Mutating a helical minibinder against a MarR family regulator

The surface our binder covers is a patch of small and hydrophobic side chains bordered by arginines, formed by helices and their adjoining loops and strand. It belongs to a DNA-binding MarR family transcriptional regulator from Actinomycetes.

Target sequence: MGDEPGEAEWLAAVERAIVTARRSMSRRALARLAERRPGPGRRARRDEGQGAVGDAAFAVLDAVEAAERAGTPASVSSLAAALDVDQPRASKLVAGAVEAGLVRRQADQADGRRAFLVRTRAGRTLTERVHRFRQSVFSAAMEDWTPRERAEFARLLTRFVDSLAELSADAPSDPGVTSRERRRPTPGPPDGSAGR

Starting binder, 81 residues: SSEEEILELGKEMKKKLKKEEKKGTSVEEIEKMADDFLEKLKEKFKDEEDDEDVNQALFKVEVKLYNEVDDYEEEQKKKEQ

Folding the sequences together gives this model.
């Protein structure tokens, strides 16, 4: 440990915080946190878990929402990639979400032989309830923070996430696809050609 | 039971929505009718909101009515082209 002590320390702290936050934000972990808070938290937890929705159906719902926000059509194959499962597994998950009435197949207007997946009104309403529940947990986590601390945290966290998204936009979709362009040194540009 | 009452009220409301659809009522108004009914239904049974069977029945009615609105909207889009 003989490098830059201050920078190395805060980088390690950031790394640990992100890893821990990801684990704490799992659906099961959030449910456990809601159970330990009396009063309004129970209602918010209850809204998140309403109905016969299983974890698998909700995973499909989340993936369809993400595709909708990205402006890309959701299909069984794109959901297989997003959920990191093979196509037979993705097809089964999609069928379950459709049976639950949260997602439906919609014919492509430009190509009637293709169908893509969209959230139903019920699926969108459920997603909104889940967002409200998660935000109530975040609000509780920052309950004793000052307004300035909350605002600064939101600003810095958003900036950090945006920076990560920019790095991910340059990363390969699968291992080894385009990483060679980002990792291979190129001969330096001619230093005198630009004139500075 | 409360589950049975919820499901029956949902069936009646679905029939009412279909009747309004045949009159040419707009998708927006049909959706508003469903929203208003679901809000009143949840309020009527809010003292039983911790009962899993009641919650499941409420959710089933919500899905049924919103699927009806979705179906009506799709029918209207096909008529446009």
């Amino acid at each position: 440990m003989g490098d830059e002590p201050g920078e190395a320390e805060w980088l390690a702290a950031v790394e640990r915080a992100i890893v821990t936050a990801r684990r704490s934000m799992s659906r099961r972990a959030l449910a456990r946190l809601a159970e330990r808070r009396p009063g309004p938290g129970r209602r918010a937890r209850r809204d998140e878990g309403q109905g016969a929705v299983g974890d698998a159906a909700f995973a499909v719902l989340d993936a369809v929402e993400a595709a909708e926000r990205a402006g890309t059509p959701a299909s069984v194959s794109s959901l297989a990639a997003a959920l990191d499962v093979d196509q037979p597994r993705a097809s089964k998950l999609v069928a379950g979400a459709v049976e639950a009435g949260l997602v439906r197949r919609q014919a492509d207007q430009a190509d009637g032989r293709r169908a893509f997946l969209v959230r139903t009104r019920a699926g969108r309403t459920l997603t909104e309830r889940v967002h409200r529940f998660r935000q109530s947990v975040f609000s509780a986590a920052m309950e004793d923070w000052t307004p300035r601390e909350r605002a600064e945290f939101a600003r810095l966290l958003t900036r950090f996430v945006d920076s990560l998204a920019e790095l991910s936009a340059d990363a390969p979709s699968d291992p080894g696809v385009t990483s060679r362009e980002r990792r291979r040194p190129t001969p330096g540009p001619p230093d005198g050609s630009a004139g500075r | 039971s409360s589950e049975e009452e919820i499901l029956e009220l949902g069936k009646e409301m679905k029939k009412k929505l279909k009747k309004e659809e045949k009159k040419g009522t707009s998708v927006e108004e049909i959706e508003k009718m469903a929203d208003d009914f679901l809000e009143k239904l949840k309020e009527k049974f809010k003292d039983e909101e911790d009962d899993e069977d009641v919650n499941q029945a409420l959710f089933k009615v919500e899905v049924k009515l919103y699927n009806e609105v979705d179906d009506y909207e799709e029918e209207q889009k096909k008529k446009e082209q």

All structures and binding changes here are a computational model's predictions, not experimental observations.

The starting binder docks mainly through helix 3. Its F59 lies against target V53 and L102, its V63 against G101 and A122, and its Y66 against R121 and A122. Binder V69 also touches target R121, which forms salt bridges with binder E31, D70 and E73. Target R129 pairs with binder E62 and has binder K42 nearby. Each mutant is made from the best design so far, the template, and compared with it.

1. The model suggests that Q56E leaves affinity for the target probably lower than before. Q56, on helix 3, only grazes target A52, whereas the glutamate pairs with target R45. The binder shifts, and its D70 gains a salt bridge to target R104. New charge pairs apparently need not pay when the docking moves too. We keep the starting design.

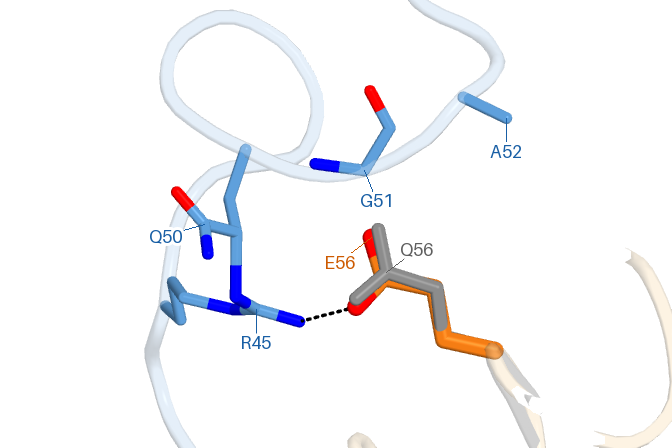
Q56E near target R45, Q50, G51 and A52, with the old binder laid onto the new pose, the old side chain gray, the new one orange and target residues blue. These views use one predicted model apiece and draw its polar contacts as dashes; the discussion ignores those that don't recur across predictions.

2. Bearing the E3K substitution, the binder is predicted to bind the target more strongly. This helix 1 position has no lasting contact with the target as either glutamate or lysine, although binder F59 now also reaches target L126. The contacts do not explain how the charge reversal brings that about. This mutant becomes the template.

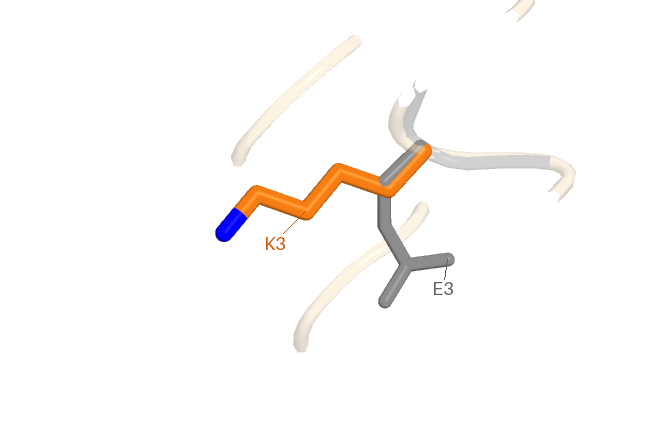
E3K, with the old binder laid onto the new pose and no target residue near enough to draw.

3. The predicted effect of E31D, E52A, F59Y and E62K on binding is strongly negative. In the template, E31 pairs with target R121, E62 pairs with target R129, F59 nestles among target A52, V53, L102 and L126, and E52 is unengaged. The mutant cannot be placed reliably. A lysine facing an arginine is a plausible culprit, as is a hydroxyl in a hydrophobic patch, but we cannot separate the mutations. The template stays.

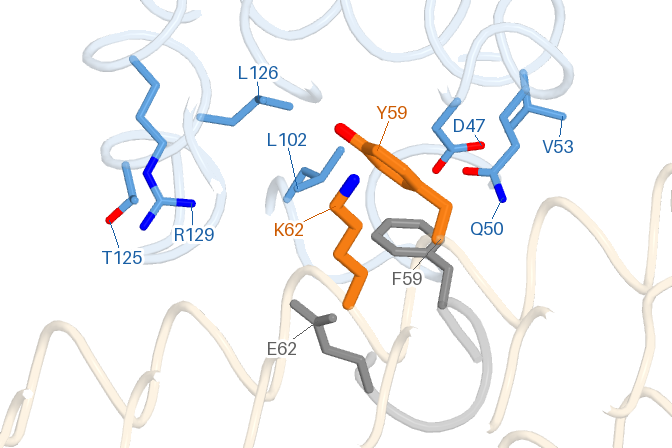
F59Y and E62K with target V53, L102, L126 and R129.

4. With E43I and E73R, modelled binding weakens sharply. E43, on helix 2, has no regular partner on the target, but E73 on helix 3 forms a salt bridge with target R121. The mutant's docking is uncertain. Turning that attraction into repulsion between arginines seems the likelier cause, though E43I may contribute. Neither is kept.

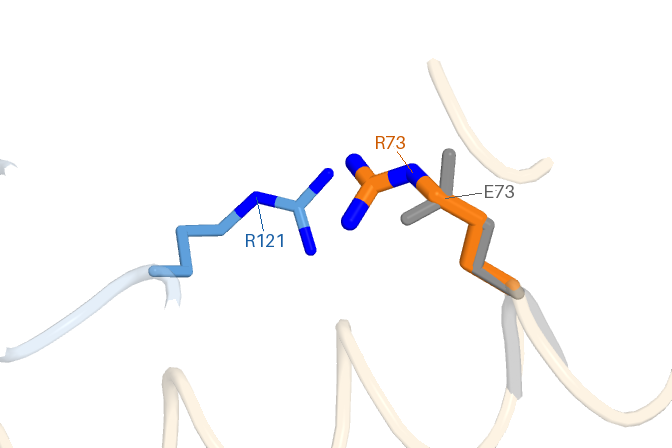
E73R beside target R121, laid onto the template's pose.

5. The model suggests that E31F and K42M leave affinity far lower than before. Both sit on helix 2. Methionine removes a positive charge near target R129, which ought to be welcome, but phenylalanine cannot replace the salt bridge from E31 to target R121. No dependable complex emerges, so perhaps that loss outweighs any relief. The template is unchanged.

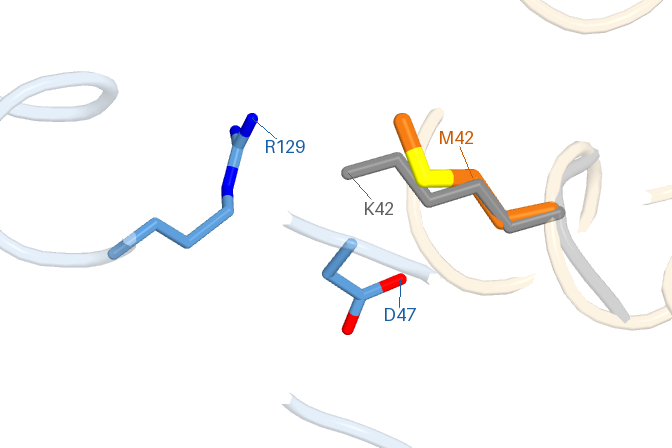
K42M near target D47 and R129, laid onto the template's pose.

6. Bearing E31D and K42E, the binder is expected to bind less strongly. The shorter D31 keeps the salt bridge to target R121 but no longer lies against it. E42 pairs with target R42, R43 and R46 rather than R129, and in the shifted pose binder E49 and D70 find target R45 and R124, respectively. As with Q56E, new salt bridges accompany a displaced binder without helping, and we pass over this mutant.

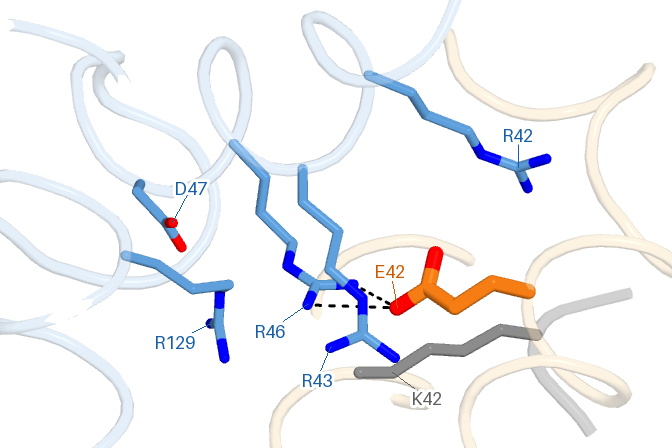
K42E with target R42, R43, R46, D47 and R129.

7. The computed effect of E52D, Q56M, F59L and E73D on binding is strongly negative. All lie on helix 3, where E52 and Q56 contribute little contact. Leucine offers the target's hydrophobic patch less surface than F59, and aspartate shortens the reach from position 73 to target R121. Either could matter, but there is no trustworthy docking to check. None is carried forward.

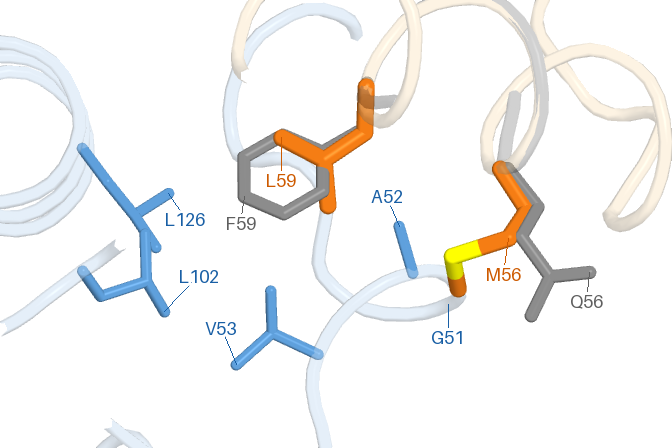
F59L and Q56M near target A52, V53, L102 and L126, laid onto the template's pose.

8. With V63Y, predicted binding weakens greatly. V63 fits against target G101 and A122, residues so small that helix 3 can approach closely. The model cannot settle the tyrosine mutant on the target, presumably because the ring has no room there. Valine stays.

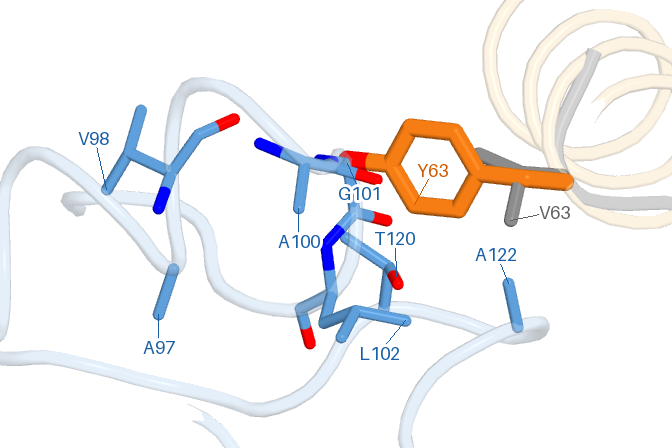
V63Y near target A100, G101, L102 and A122, laid onto the template's pose.

9. The model suggests that F59W leaves affinity about where it was. Tryptophan touches the same target residues as phenylalanine: A52, V53, L102 and L126. Meanwhile binder V63 loses target G101, and binder Y66 loses its contact with target T125. The patch seems to accept a larger ring without rewarding it, so we retain F59.

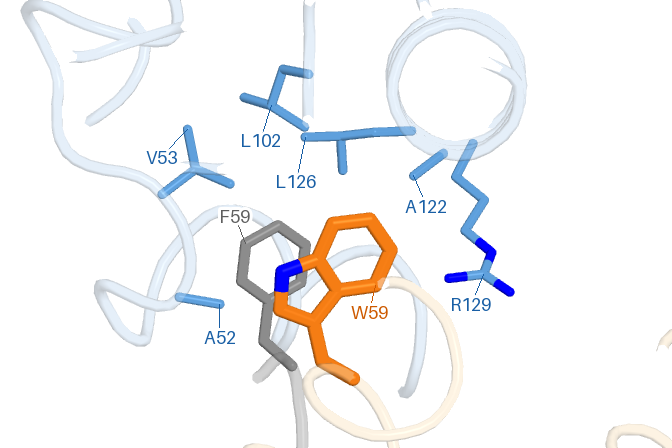
F59W among target A52, V53, L102 and L126.

10. Bearing the V69T substitution, the binder is predicted to bind far less strongly. V69 rests against target R121. Threonine has nearly the same shape, with a hydroxyl replacing a methyl, yet the docking becomes unreliable. A reasonable inference is that the arginine needs nonpolar cover along its side chain as well as acids at its tip. The template stands.

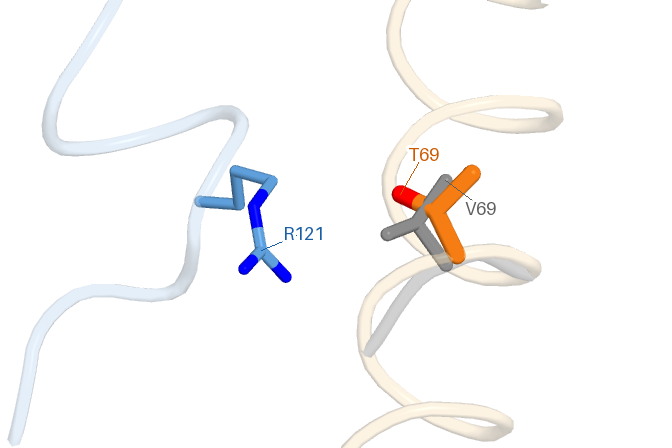
V69T beside target R121, laid onto the template's pose.

11. The modelled effect of E43N and K64A on binding is positive. Neither position 43 on helix 2 nor position 64 on helix 3 holds a persistent target contact, before or after. Alanine favors helices and might steady helix 3, but the contacts offer no explanation and neither mutation is tested alone. Both enter the template.

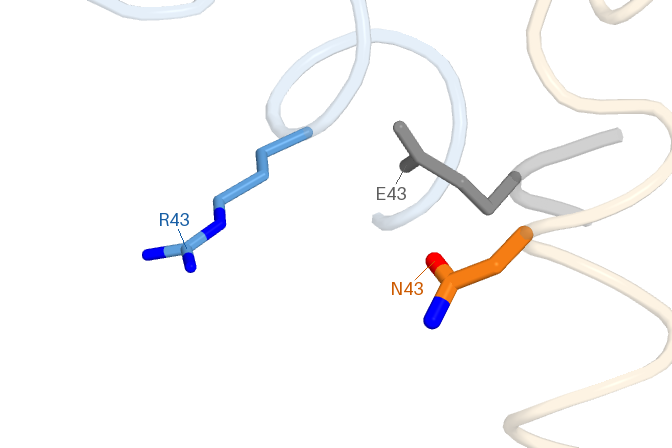
Binder E43N with target R43.

12. With T25K, A34V, D35K and Y66L, predicted binding improves. Position 25 in a loop and positions 34 and 35 on helix 2 remain unengaged. L66 keeps the tyrosine's contacts with target R121 and A122 while giving up T125, and binder N67 gains a hydrogen bond to the backbone of target G101. Leucine may let helix 3 seat better, though the credit belongs to the whole set. All four are carried forward.

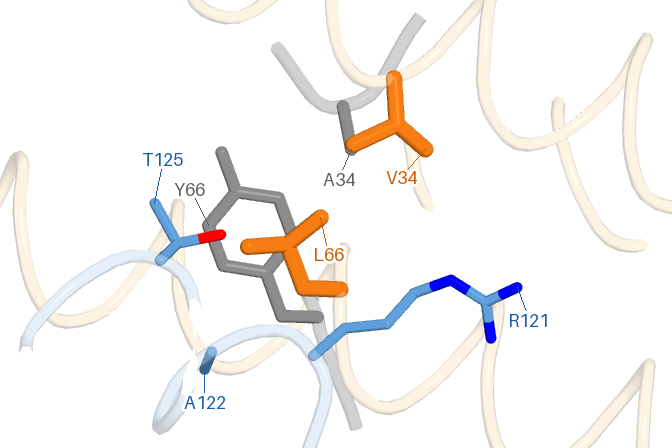
Y66L and A34V with target R121, A122 and T125.

13. The model suggests that E62A leaves affinity much lower than before. Alanine gives up the salt bridge to target R129, and the binder shifts. Its L66 picks up target T125, but target R104 loses both a backbone hydrogen bond with binder N67 and a salt bridge with binder D71. E62 thus appears to hold helix 3 in register for contacts farther along, and we keep it.

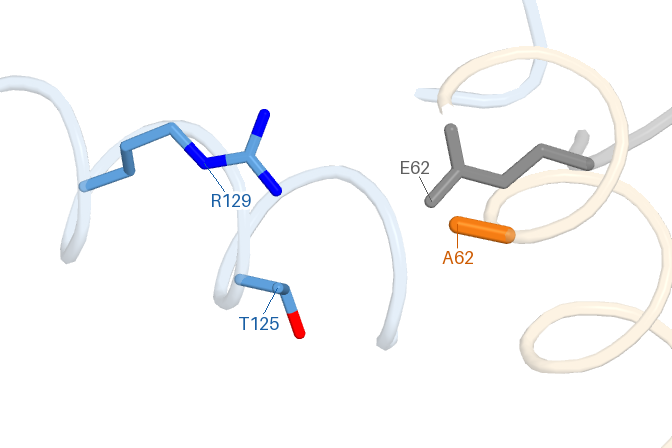
E62A with target T125 and R129.

14. Bearing the L66Q substitution, the binder is expected to bind much less strongly. L66 covers target R121 and A122, and with glutamine there the model finds no convincing arrangement. Glutamine has the length, but its amide is probably a poor partner for an alanine methyl and the aliphatic stem of an arginine. Leucine remains.

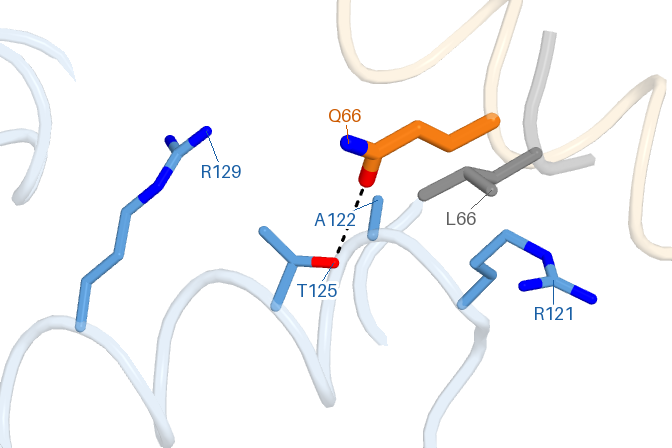
L66Q near target R121, A122, T125 and R129, laid onto the template's pose.

15. The predicted effect of L66V on binding is strongly negative. Valine still touches target R121 and A122, but its surroundings change. Binder E31 no longer lies against R121, binder D70 loses its hydrogen bond to that residue's backbone, and binder N67 loses its bond to target R104. New backbone hydrogen bonds link binder F45, E49 and N67 to target R43, R46 and A122, respectively, without compensating. Hydrophobicity alone seems insufficient, perhaps because valine is shorter and, being beta-branched, less suited to a helix. The template stays.

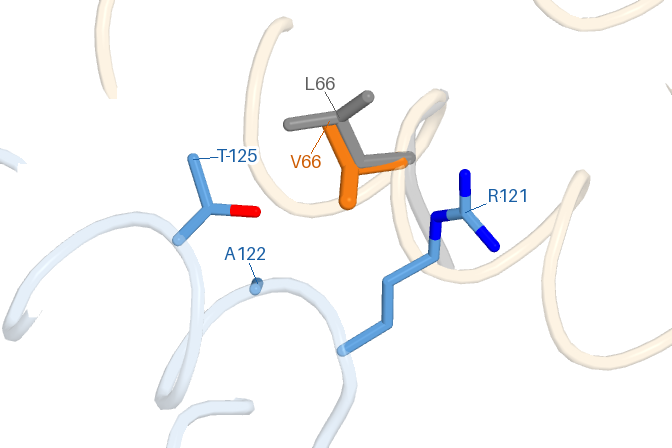
L66V with target R121, A122 and T125, the old binder laid onto the new pose.

16. With D50L and V63A, computed binding weakens. D50, in the loop before helix 3, lies against target R42 and pairs with its charge, while leucine merely brushes target R45. Alanine at 63 trades valine's fit against target G101 and A122 for glancing contact with A100 and A122. The binder shifts, bringing its F59 against target L102. Either loss could explain the result, and neither mutation is kept.

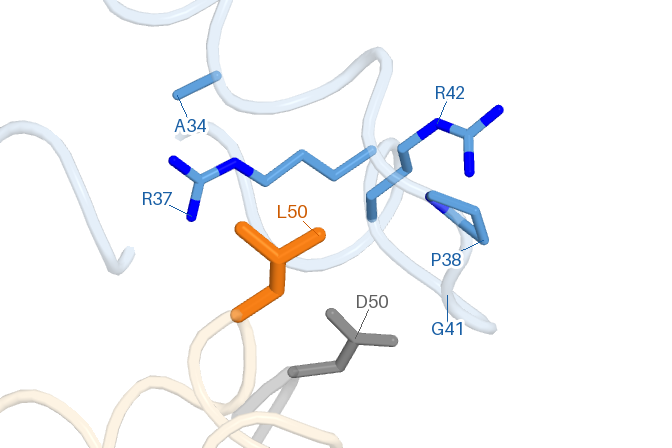
D50L with target R37, P38, G41 and R42.

17. The model suggests that L66F and E74Q leave affinity lower than before. Like the original tyrosine, F66 touches target T125 as well as R121 and A122. Q74 skims target R104, where E74 had no stable contact. Binder F59 gains target L102, but binder N67 loses its hydrogen bonds to target G101 and R104, and binder D71 its salt bridge to R104. The ring may prop the helix away, although E74Q could also disturb that region. We keep the template.

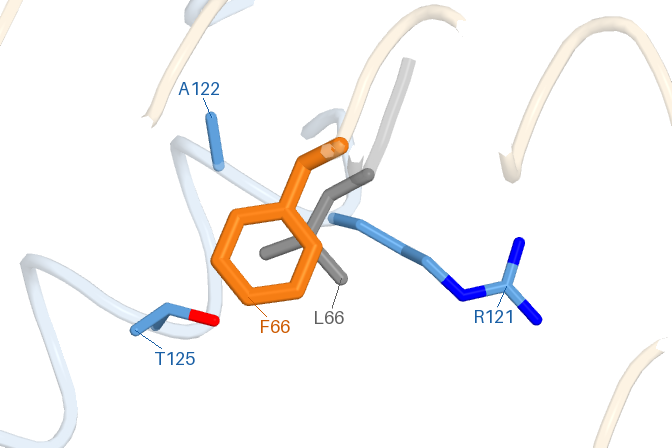
L66F with target R121, A122 and T125.

18. Bearing E31Q, Q56E, L66H and V69R, the binder is predicted to bind far less strongly. Q56 has no settled partner in the template, but E31, L66 and V69 all surround target R121. The mutations remove a countercharge, make its cover more polar and put another arginine beside it. Each is a plausible cause, and the docking is too uncertain to choose among them. None is adopted.

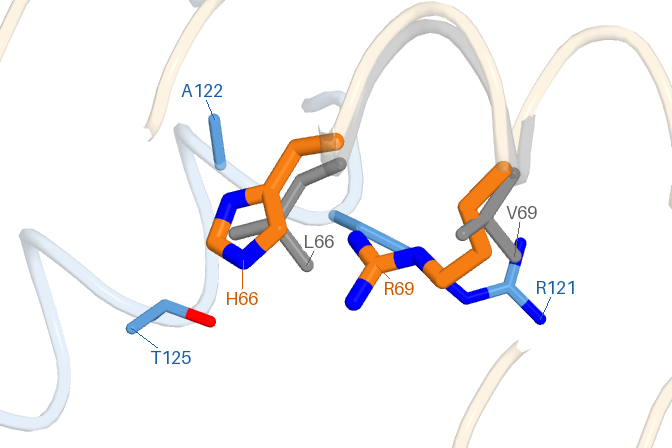
L66H and V69R near target R121, A122 and T125, laid onto the template's pose.

The best design is mutant 12, which carries E3K, T25K, A34V, D35K, E43N, K64A and Y66L. It is predicted to bind far better than the starting binder, and its interface is modelled with confidence.

Final sequence: SSKEEILELGKEMKKKLKKEEKKGKSVEEIEKMVKDFLEKLKNKFKDEEDDEDVNQALFKVEVALLNEVDDYEEEQKKKEQ

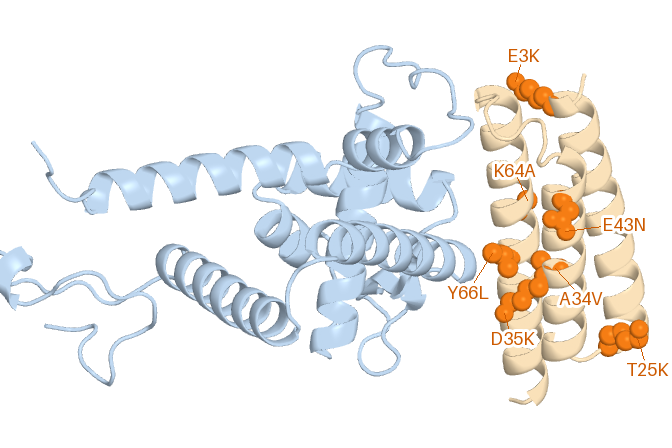
The final complex, with the target pale blue, the binder pale orange and side chains that differ from the start as orange spheres.

What the predictions favor against this target is a helix with a closely fitted hydrophobic face, edged with acids that meet the target's arginines. Target R121 is the focus, with binder E31, D70 and E73 supplying charge and binder L66 and V69 supplying nonpolar cover. Binder E62 should keep its pairing with target R129. The final model also has binder N67 bonded to target G101 and R104, D71 paired with target R104, and D50 with target R42, though none of those positions is mutated alone.

Along the binder's hydrophobic face, size appears to matter. Position 59 accepts phenylalanine or tryptophan, and positions 63 and 69 do best with valine among the residues tried. At 66, tyrosine is workable, but the best design has leucine, which is strongly preferred to valine or glutamine. Positions outside the interface are worth exploring too, since most retained mutations lie there, although the contacts do not show why they would help.

The predictions argue against removing or reversing the acids facing target R121 and R129, putting a bulky ring at binder position 63, or swapping the aliphatic side chains at 66 and 69 for polar ones. They also give no reason to chase extra salt bridges to the target's arginine-rich stretch from R42 to R46 at the price of shifting the binder.